Biochemist: The target is holo-[acyl-carrier-protein] synthase from an unclassified Helicobacter: MFEVGIDLIHISRIKDASLKYGEHFLRRFLNEDELKLVTLESNINYQKVAGVWALKEACAKALKTGIGRELSFHDMVYFKTSSAPNLTLSPRALEKFKVKKISVSLSHDKDLLIAICNIFKD

The starting binder is a nanobody: DVQLQASGGGSVQAGGSLRLSCVASQNIFRNAVMGWYRQVPGSQRERVALIGRSDTYYAGSVEGRFTISRDNAKNSIYLQMNNLKPEDSAVYYCRAFTTDEYWGQGTQVTVSS

A model of the two together, with the target as the first chain:
Amino acid sequence: MFEVGIDLIHISRIKDASLKYGEHFLRRFLNEDELKLVTLESNINYQKVAGVWALKEACAKALKTGIGRELSFHDMVYFKTSSAPNLTLSPRALEKFKVKKISVSLSHDKDLLIAICNIFKD
Amino acid sequence: DVQLQASGGGSVQAGGSLRLSCVASQNIFRNAVMGWYRQVPGSQRERVALIGRSDTYYAGSVEGRFTISRDNAKNSIYLQMNNLKPEDSAVYYCRAFTTDEYWGQGTQVTVSS
Repeated sequence: MFEVGIDLIHISRIKDASLKYGEHFLRRFLNEDELKLVTLESNINYQKVAGVWALKEACAKALKTGIGRELSFHDMVYFKTSSAPNLTLSPRALEKFKVKKISVSLSHDKDLLIAICNIFKD
Repeated sequence: DVQLQASGGGSVQAGGSLRLSCVASQNIFRNAVMGWYRQVPGSQRERVALIGRSDTYYAGSVEGRFTISRDNAKNSIYLQMNNLKPEDSAVYYCRAFTTDEYWGQGTQVTVSS
């Protein structure tokens, strides 16, 4: 069964939330490795932050669940291979949703960023 | 190419122990949720144990008896199976998941009473 999720956001909205709520906001949806990926010399790249946010939102939509008790932000793990974005799942989420394949893509233009997540599952 | 090599199966008396091993290629192992599944002929594969970077998940029927572990230096996972029961008899498969799933060859575990 193939499922798809899409999320469209304004990068500035993520930046404003990050500046208003500080590191606490970022750590709500980023683990330590992800935080390192969006930070360069103590400077946060808010386009990358928005990308990770949008990927996780798109994944939750593809799984047809909200982000909460069933699927947390930390059940979805962002990483890069050959500069391409990837998303995988925690053991708990993999077991719960029986996912066989995840494919993601990002695009942005100025302040707009879109993420798509395709999931193949049983 | 991802390649998973499973080993350690065999025959044992009920109450005995076995240790399964699975080695994966480095390019998949680093970010993978690794795991063990088992299958009895005529049934679907069932999940036995999963291991991520620091967290584990066990099927209820094996919790307390089986332990999954990870050796990142050897790109390997292990399944220590203690207090084995006849109902644990199955072909055991290693699985890796990053953005796609990969399966190893099965290894037979036979537990006799």

Where do they meet?

Structural biologist: The site spans target strand residues, including F79, T88 and K100 to I102, and helical residues, including D33, P91, L94 and E95. Numbering is sequential along each chain, not an antibody scheme. All structures and outcomes here are computed predictions, not measurements.

Biochemist: The first variant changes the binder's Y to W at position 57 and D to E at position 100. What happens?

Structural biologist: It ranks lower. Binder W57 still touches target E95 but loses the hydrogen bond, and binder E100 touches target K101 without the salt bridge. A backbone bond to target K100 also disappears. These polar losses probably matter.

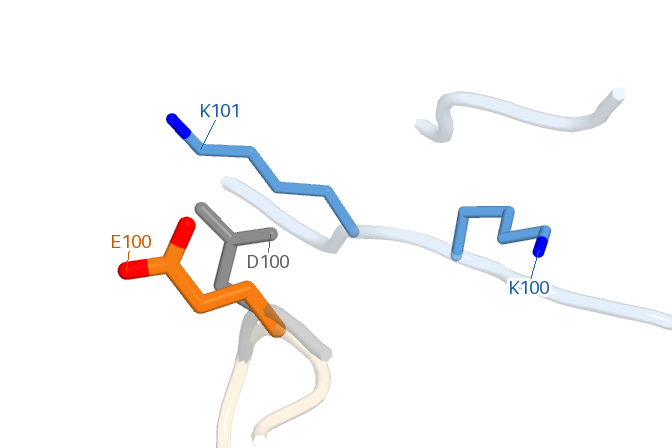
D to E at position 100, with the old side chain gray, the new orange, and target K100 and K101 blue. Only one of the repeated predictions is pictured each time, with dashes for its possible hydrogen bonds; only those that persist from model to model count as bonds in the text.

Biochemist: And L to Y at position 50 with D to R at position 100?

Structural biologist: The modelled interface deteriorates sharply, leaving no reliable pose. Originally, binder L50 rests on target P91 and binder D100 pairs with target K101. Arginine might repel that lysine.

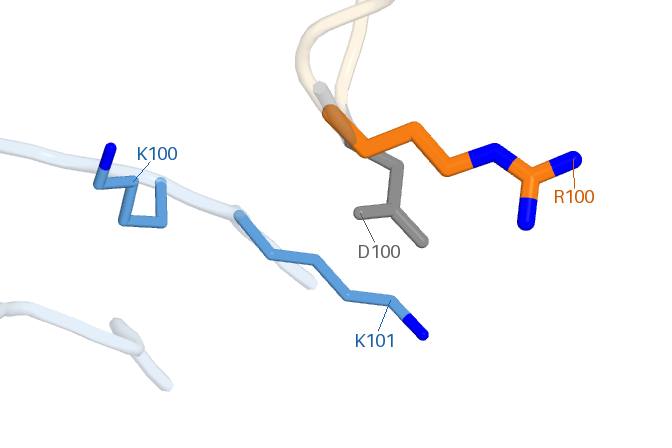
D to R at position 100, beside target K100 and K101.

Biochemist: Y to F at position 57 and F to M at position 97?

Structural biologist: This ranks much lower. Without its hydroxyl, position 57 cannot hydrogen-bond to target E95. Methionine keeps most of the ring's contacts but misses target I102. Either loss could contribute.

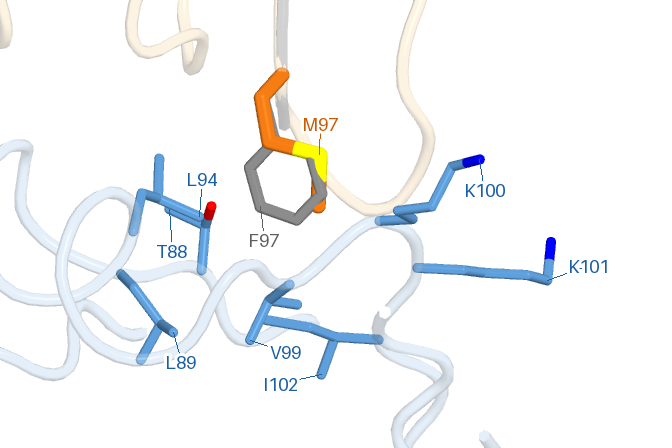
F to M at position 97, with target L94, V99 and I102.

Biochemist: F to W at position 29 and V to S at position 33?

Structural biologist: The modelled interface improves, making this the parent sequence for further edits. Serine gives up valine's contact with target L94 but hydrogen-bonds to the backbone of target L89, a plausible gain. Neither residue at position 29 steadily touches the target here.

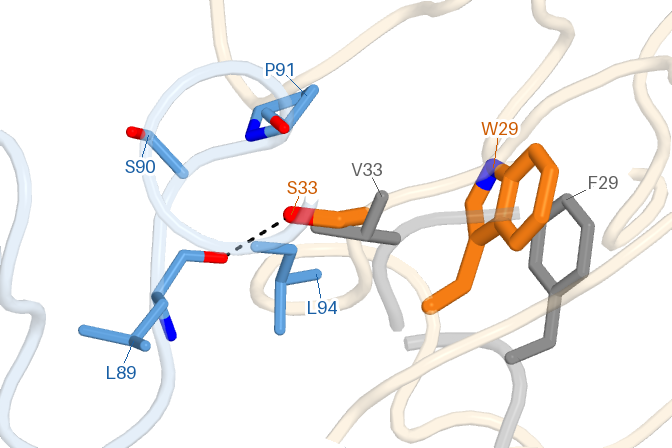
V to S at position 33 and F to W at position 29, with target L89, P91 and L94.

Biochemist: What about G to R at position 52 and T to S at position 98?

Structural biologist: They are predicted to destabilize the complex greatly, and its arrangement becomes uncertain. Binder G52 only grazes target P91, perhaps with no room for arginine. Whether position 98 keeps its backbone bond to target T88 is unknown.

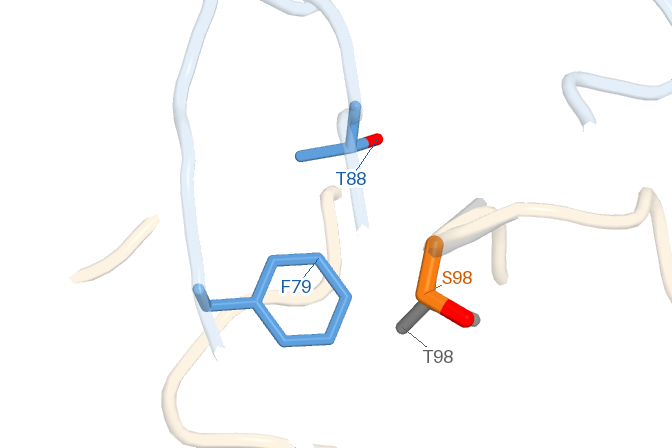
T to S at position 98, near target F79 and T88.

Biochemist: Y to D at position 57 and T to I at position 98?

Structural biologist: This ranks higher and becomes the parent sequence. Isoleucine keeps the backbone bond to target T88 and adds packing against target F79, whose ring likely suits a hydrophobic neighbor. Binder W29 now reaches target T88, while position 57 lets go of target P91 and R92.

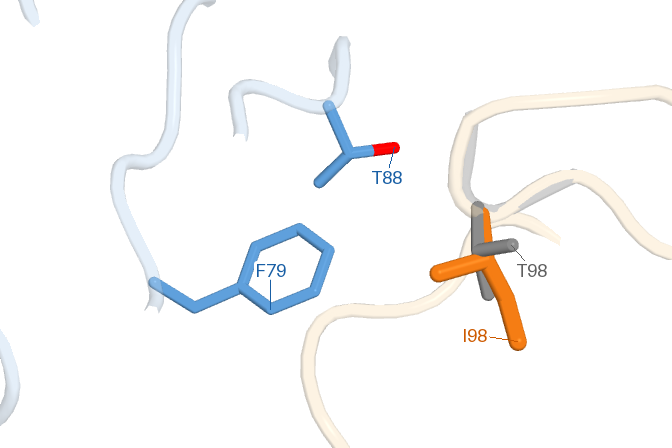
T to I at position 98, near target F79 and T88.

Biochemist: G to M at position 52 and I to H at position 98?

Structural biologist: The variant ranks far lower and cannot be placed reliably. Polar histidine may suit target F79 less than isoleucine does, and bulk at position 52 is again suspect.

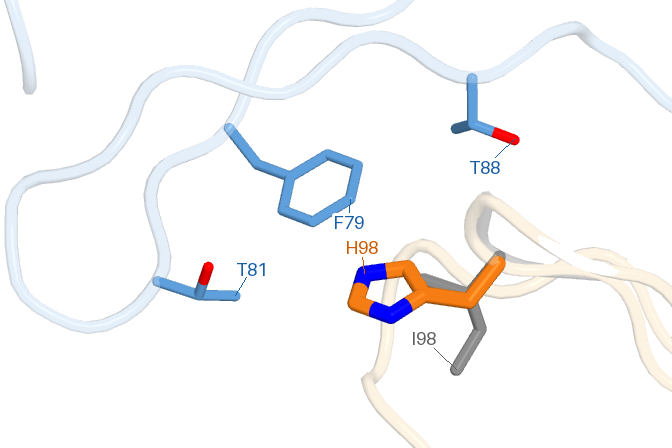
I to H at position 98, with target F79, T81 and T88.

Biochemist: S to T at position 33 and T to D at position 99?

Structural biologist: The pair is predicted to stabilize the complex, and both edits carry forward. Binder T33 keeps the bond to target L89 and regains target L94, presumably through its extra methyl. Binder D99 sheds packing against target F79 and N86 but retains the backbone bond to target I102. Framework R47 gains a salt bridge to target E95.

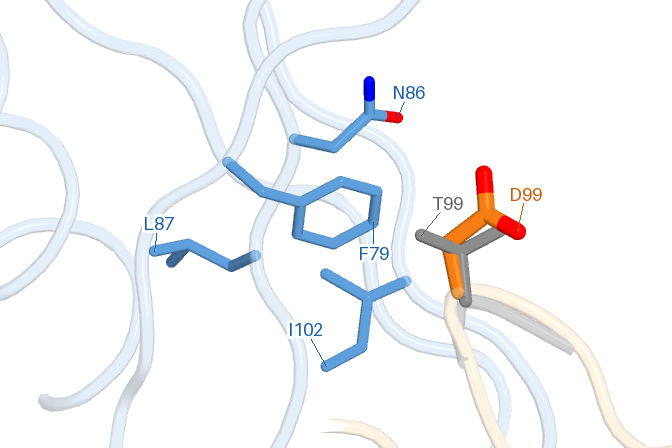
T to D at position 99, with target F79, N86 and I102.

Biochemist: How about D to E at position 55 and R to P at position 95?

Structural biologist: That ranks much lower, with no dependable pose. In the parent sequence, binder D55 touches target P91, while binder R95 lies against target L94 and bonds to the backbone of target V99. Proline cannot supply that bond and may distort the nanobody's strand.

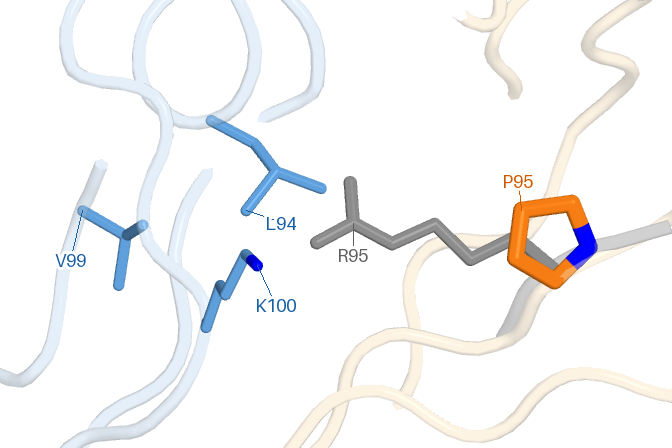
R to P at position 95, overlaid on the parent sequence's pose near target L94 and V99.

Biochemist: R to H at position 53 and E to Y at position 101?

Structural biologist: The modelled interface deteriorates greatly. Histidine hydrogen-bonds to target N31 and D33 but forfeits the salt bridge to the latter. Tyrosine trades a backbone bond with target K100 for a bond to target V99, and binder W29 leaves target V77 and F79. The new contacts apparently cannot compensate.

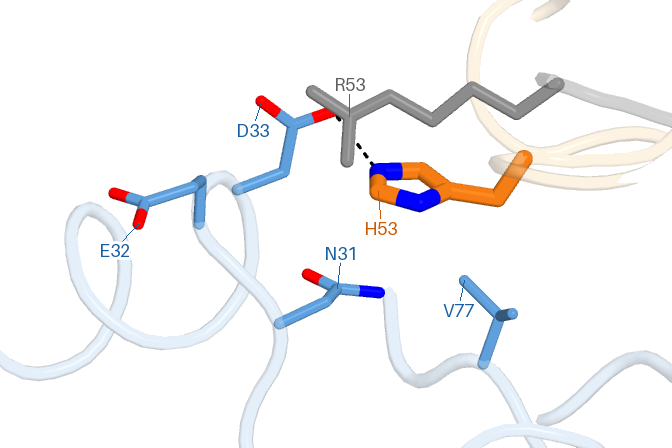
R to H at position 53, with target N31, D33 and V77.

Biochemist: R to N at position 95 and D to N at position 99?

Structural biologist: It ranks lower. Binder N99 adds a hydrogen bond to target N86, but binder N95 loses arginine's hold on target L94 and V99, probably for lack of reach.

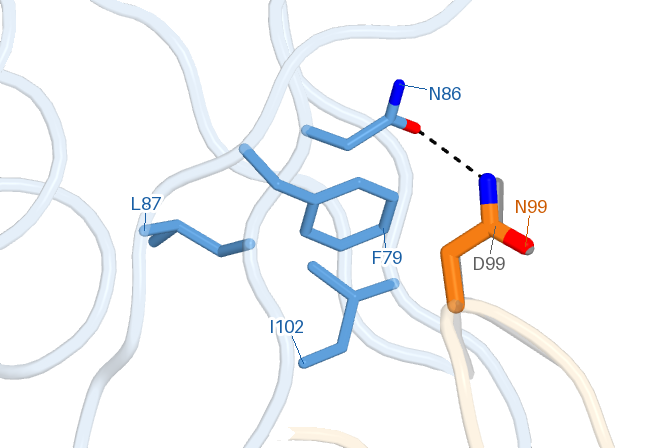
D to N at position 99, near target N86 and I102.

Biochemist: D to F at position 55 and F to L at position 97?

Structural biologist: Strong destabilization is predicted, without a trustworthy pose. Leucine may underfill the ring's place among target L94, V99, K100 and I102, while phenylalanine at position 55 might crowd target P91.

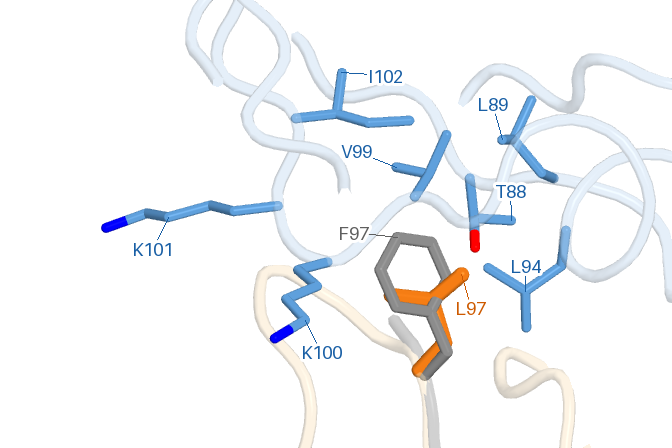
F to L at position 97, overlaid on the parent sequence's pose near target L94, V99 and I102.

Biochemist: And F to L at position 97 with D to S at position 99?

Structural biologist: This also ranks far lower. Serine preserves the backbone bond to target I102. Leucine gains a backbone bond to target T88 as binder I98 loses its own, and packs only against target L94. That suggests the ring's broader coverage matters.

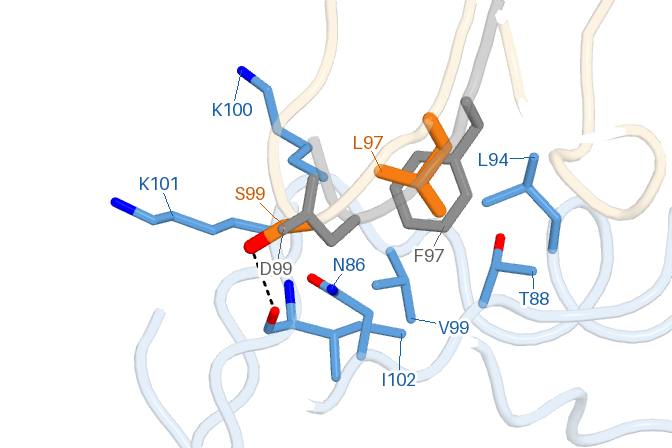
F to L at position 97 and D to S at position 99, with target T88, L94 and I102.

Biochemist: N to G at position 31 and I to P at position 51?

Structural biologist: The modelled interface deteriorates severely, leaving the pose unresolved. Glycine removes a side chain that bonds to target D33 and touches target V77. Binder I51 hardly meets the target, so proline may instead disturb the fold.

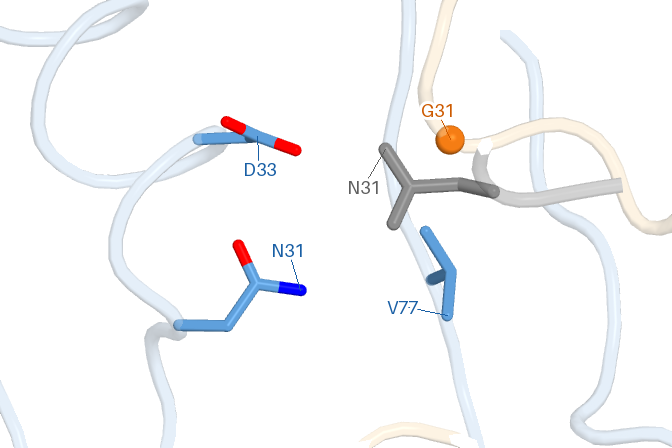
N to G at binder position 31, with target N31, D33 and V77.

Biochemist: W to I at position 29 and F to M at position 97?

Structural biologist: The variant ranks lower. Isoleucine loses tryptophan's packing across target V77, F79 and T88, and binder N31 loses its bond to target D33. Methionine reaches target I102 this time but misses target V99. Both aromatic rings may be useful.

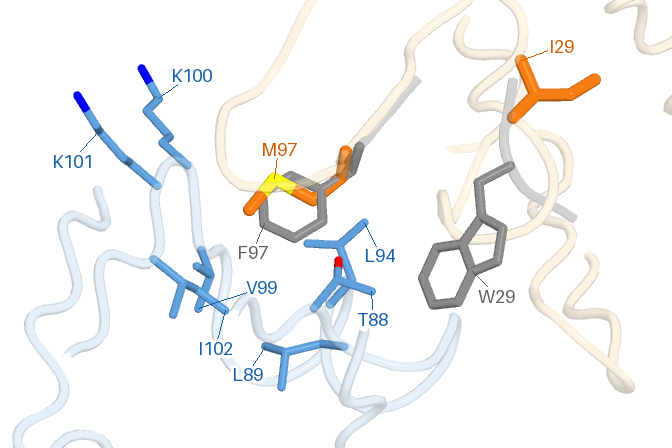
F to M at position 97 and W to I at position 29, with target T88, L94 and V99.

Biochemist: D to P at position 55 and R to S at position 95?

Structural biologist: They are predicted to destabilize the complex markedly, and no clear pose emerges. Serine is probably too short to reach target V99 as arginine does, and proline could bend the loop beside target P91.

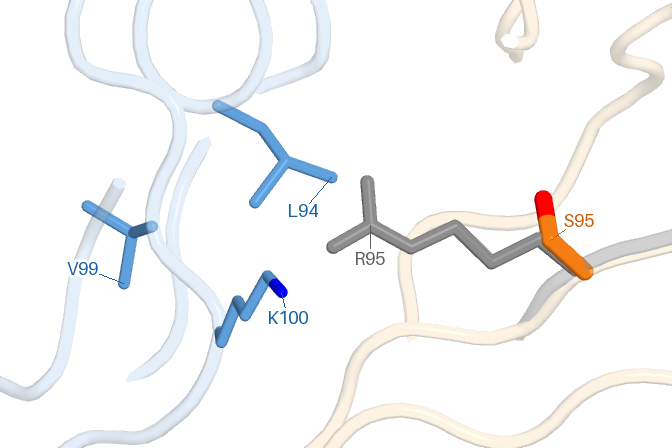
R to S at position 95, overlaid on the parent sequence's pose near target L94 and V99.

Biochemist: R to Y at position 53 and F to Y at position 97?

Structural biologist: This ranks much lower. Binder Y53 bonds to the backbone of target D33, replacing the salt bridge. Binder Y97 loses target I102, possibly because its hydroxyl fits poorly in that hydrophobic patch.

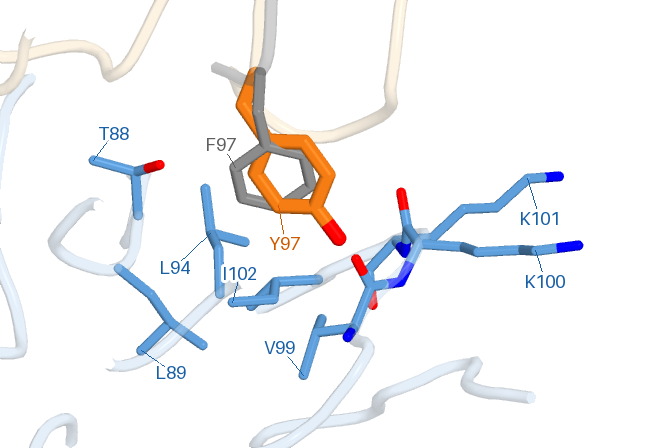
F to Y at position 97, with target L94, V99 and I102.

Biochemist: N to F at position 31 and R to G at position 53?

Structural biologist: The modelled interface deteriorates steeply. Phenylalanine touches target D33 without asparagine's hydrogen bond, and glycine removes the salt bridge. Depriving that carboxylate of polar partners is a likely cost.

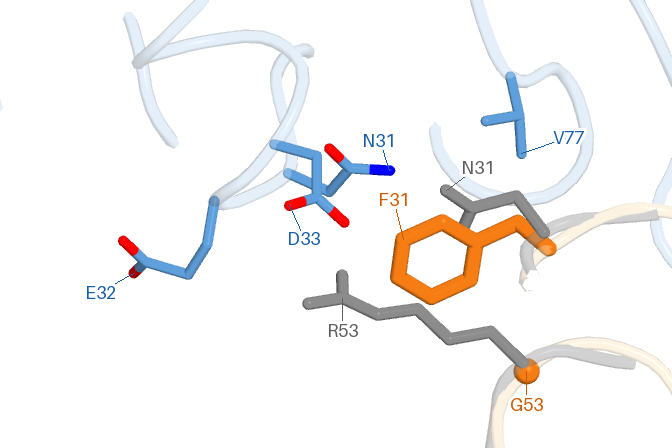
N to F at position 31 and R to G at position 53, with target D33 and V77.

Biochemist: Which design is best overall?

Structural biologist: The one carrying W29, T33, D57, I98 and D99 ranks far higher than the start, with a confidently predicted interface: DVQLQASGGGSVQAGGSLRLSCVASQNIWRNATMGWYRQVPGSQRERVALIGRSDTDYAGSVEGRFTISRDNAKNSIYLQMNNLKPEDSAVYYCRAFIDDEYWGQGTQVTVSS

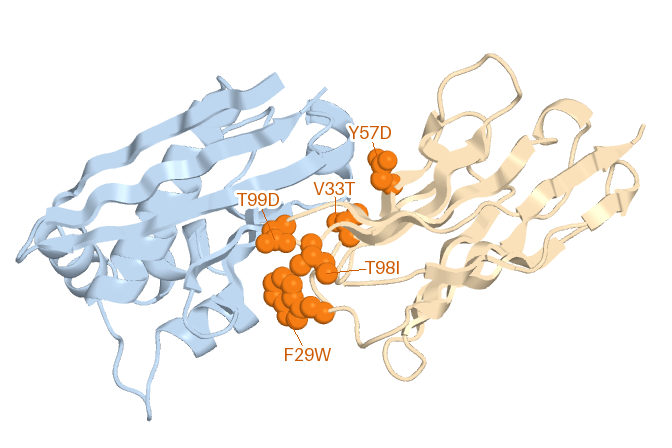
The final complex, with the target pale blue, the binder pale orange and side chains differing from the start as orange spheres.

Biochemist: So what does this target want from a binder?

Structural biologist: The edits come in pairs, so individual preferences are inferences. The predictions favor hydrophobic packing from binder F97 against target L94, V99 and I102, and from binder W29 and I98 around target F79. They favor a small hydroxyl side chain at position 33 for the backbone of target L89, and a long arginine at position 95 for that of target V99.

They also favor matched polar partners: binder R30, N31 and R53 for target D33, binder R47 for target E95, and binder D100 for target K101, flanked by backbone bonds from positions 99 and 101. They argue against replacing binder F97, R53 or R95, adding bulk at position 52, reversing the charge at position 100, or putting proline at positions 51, 55 or 95.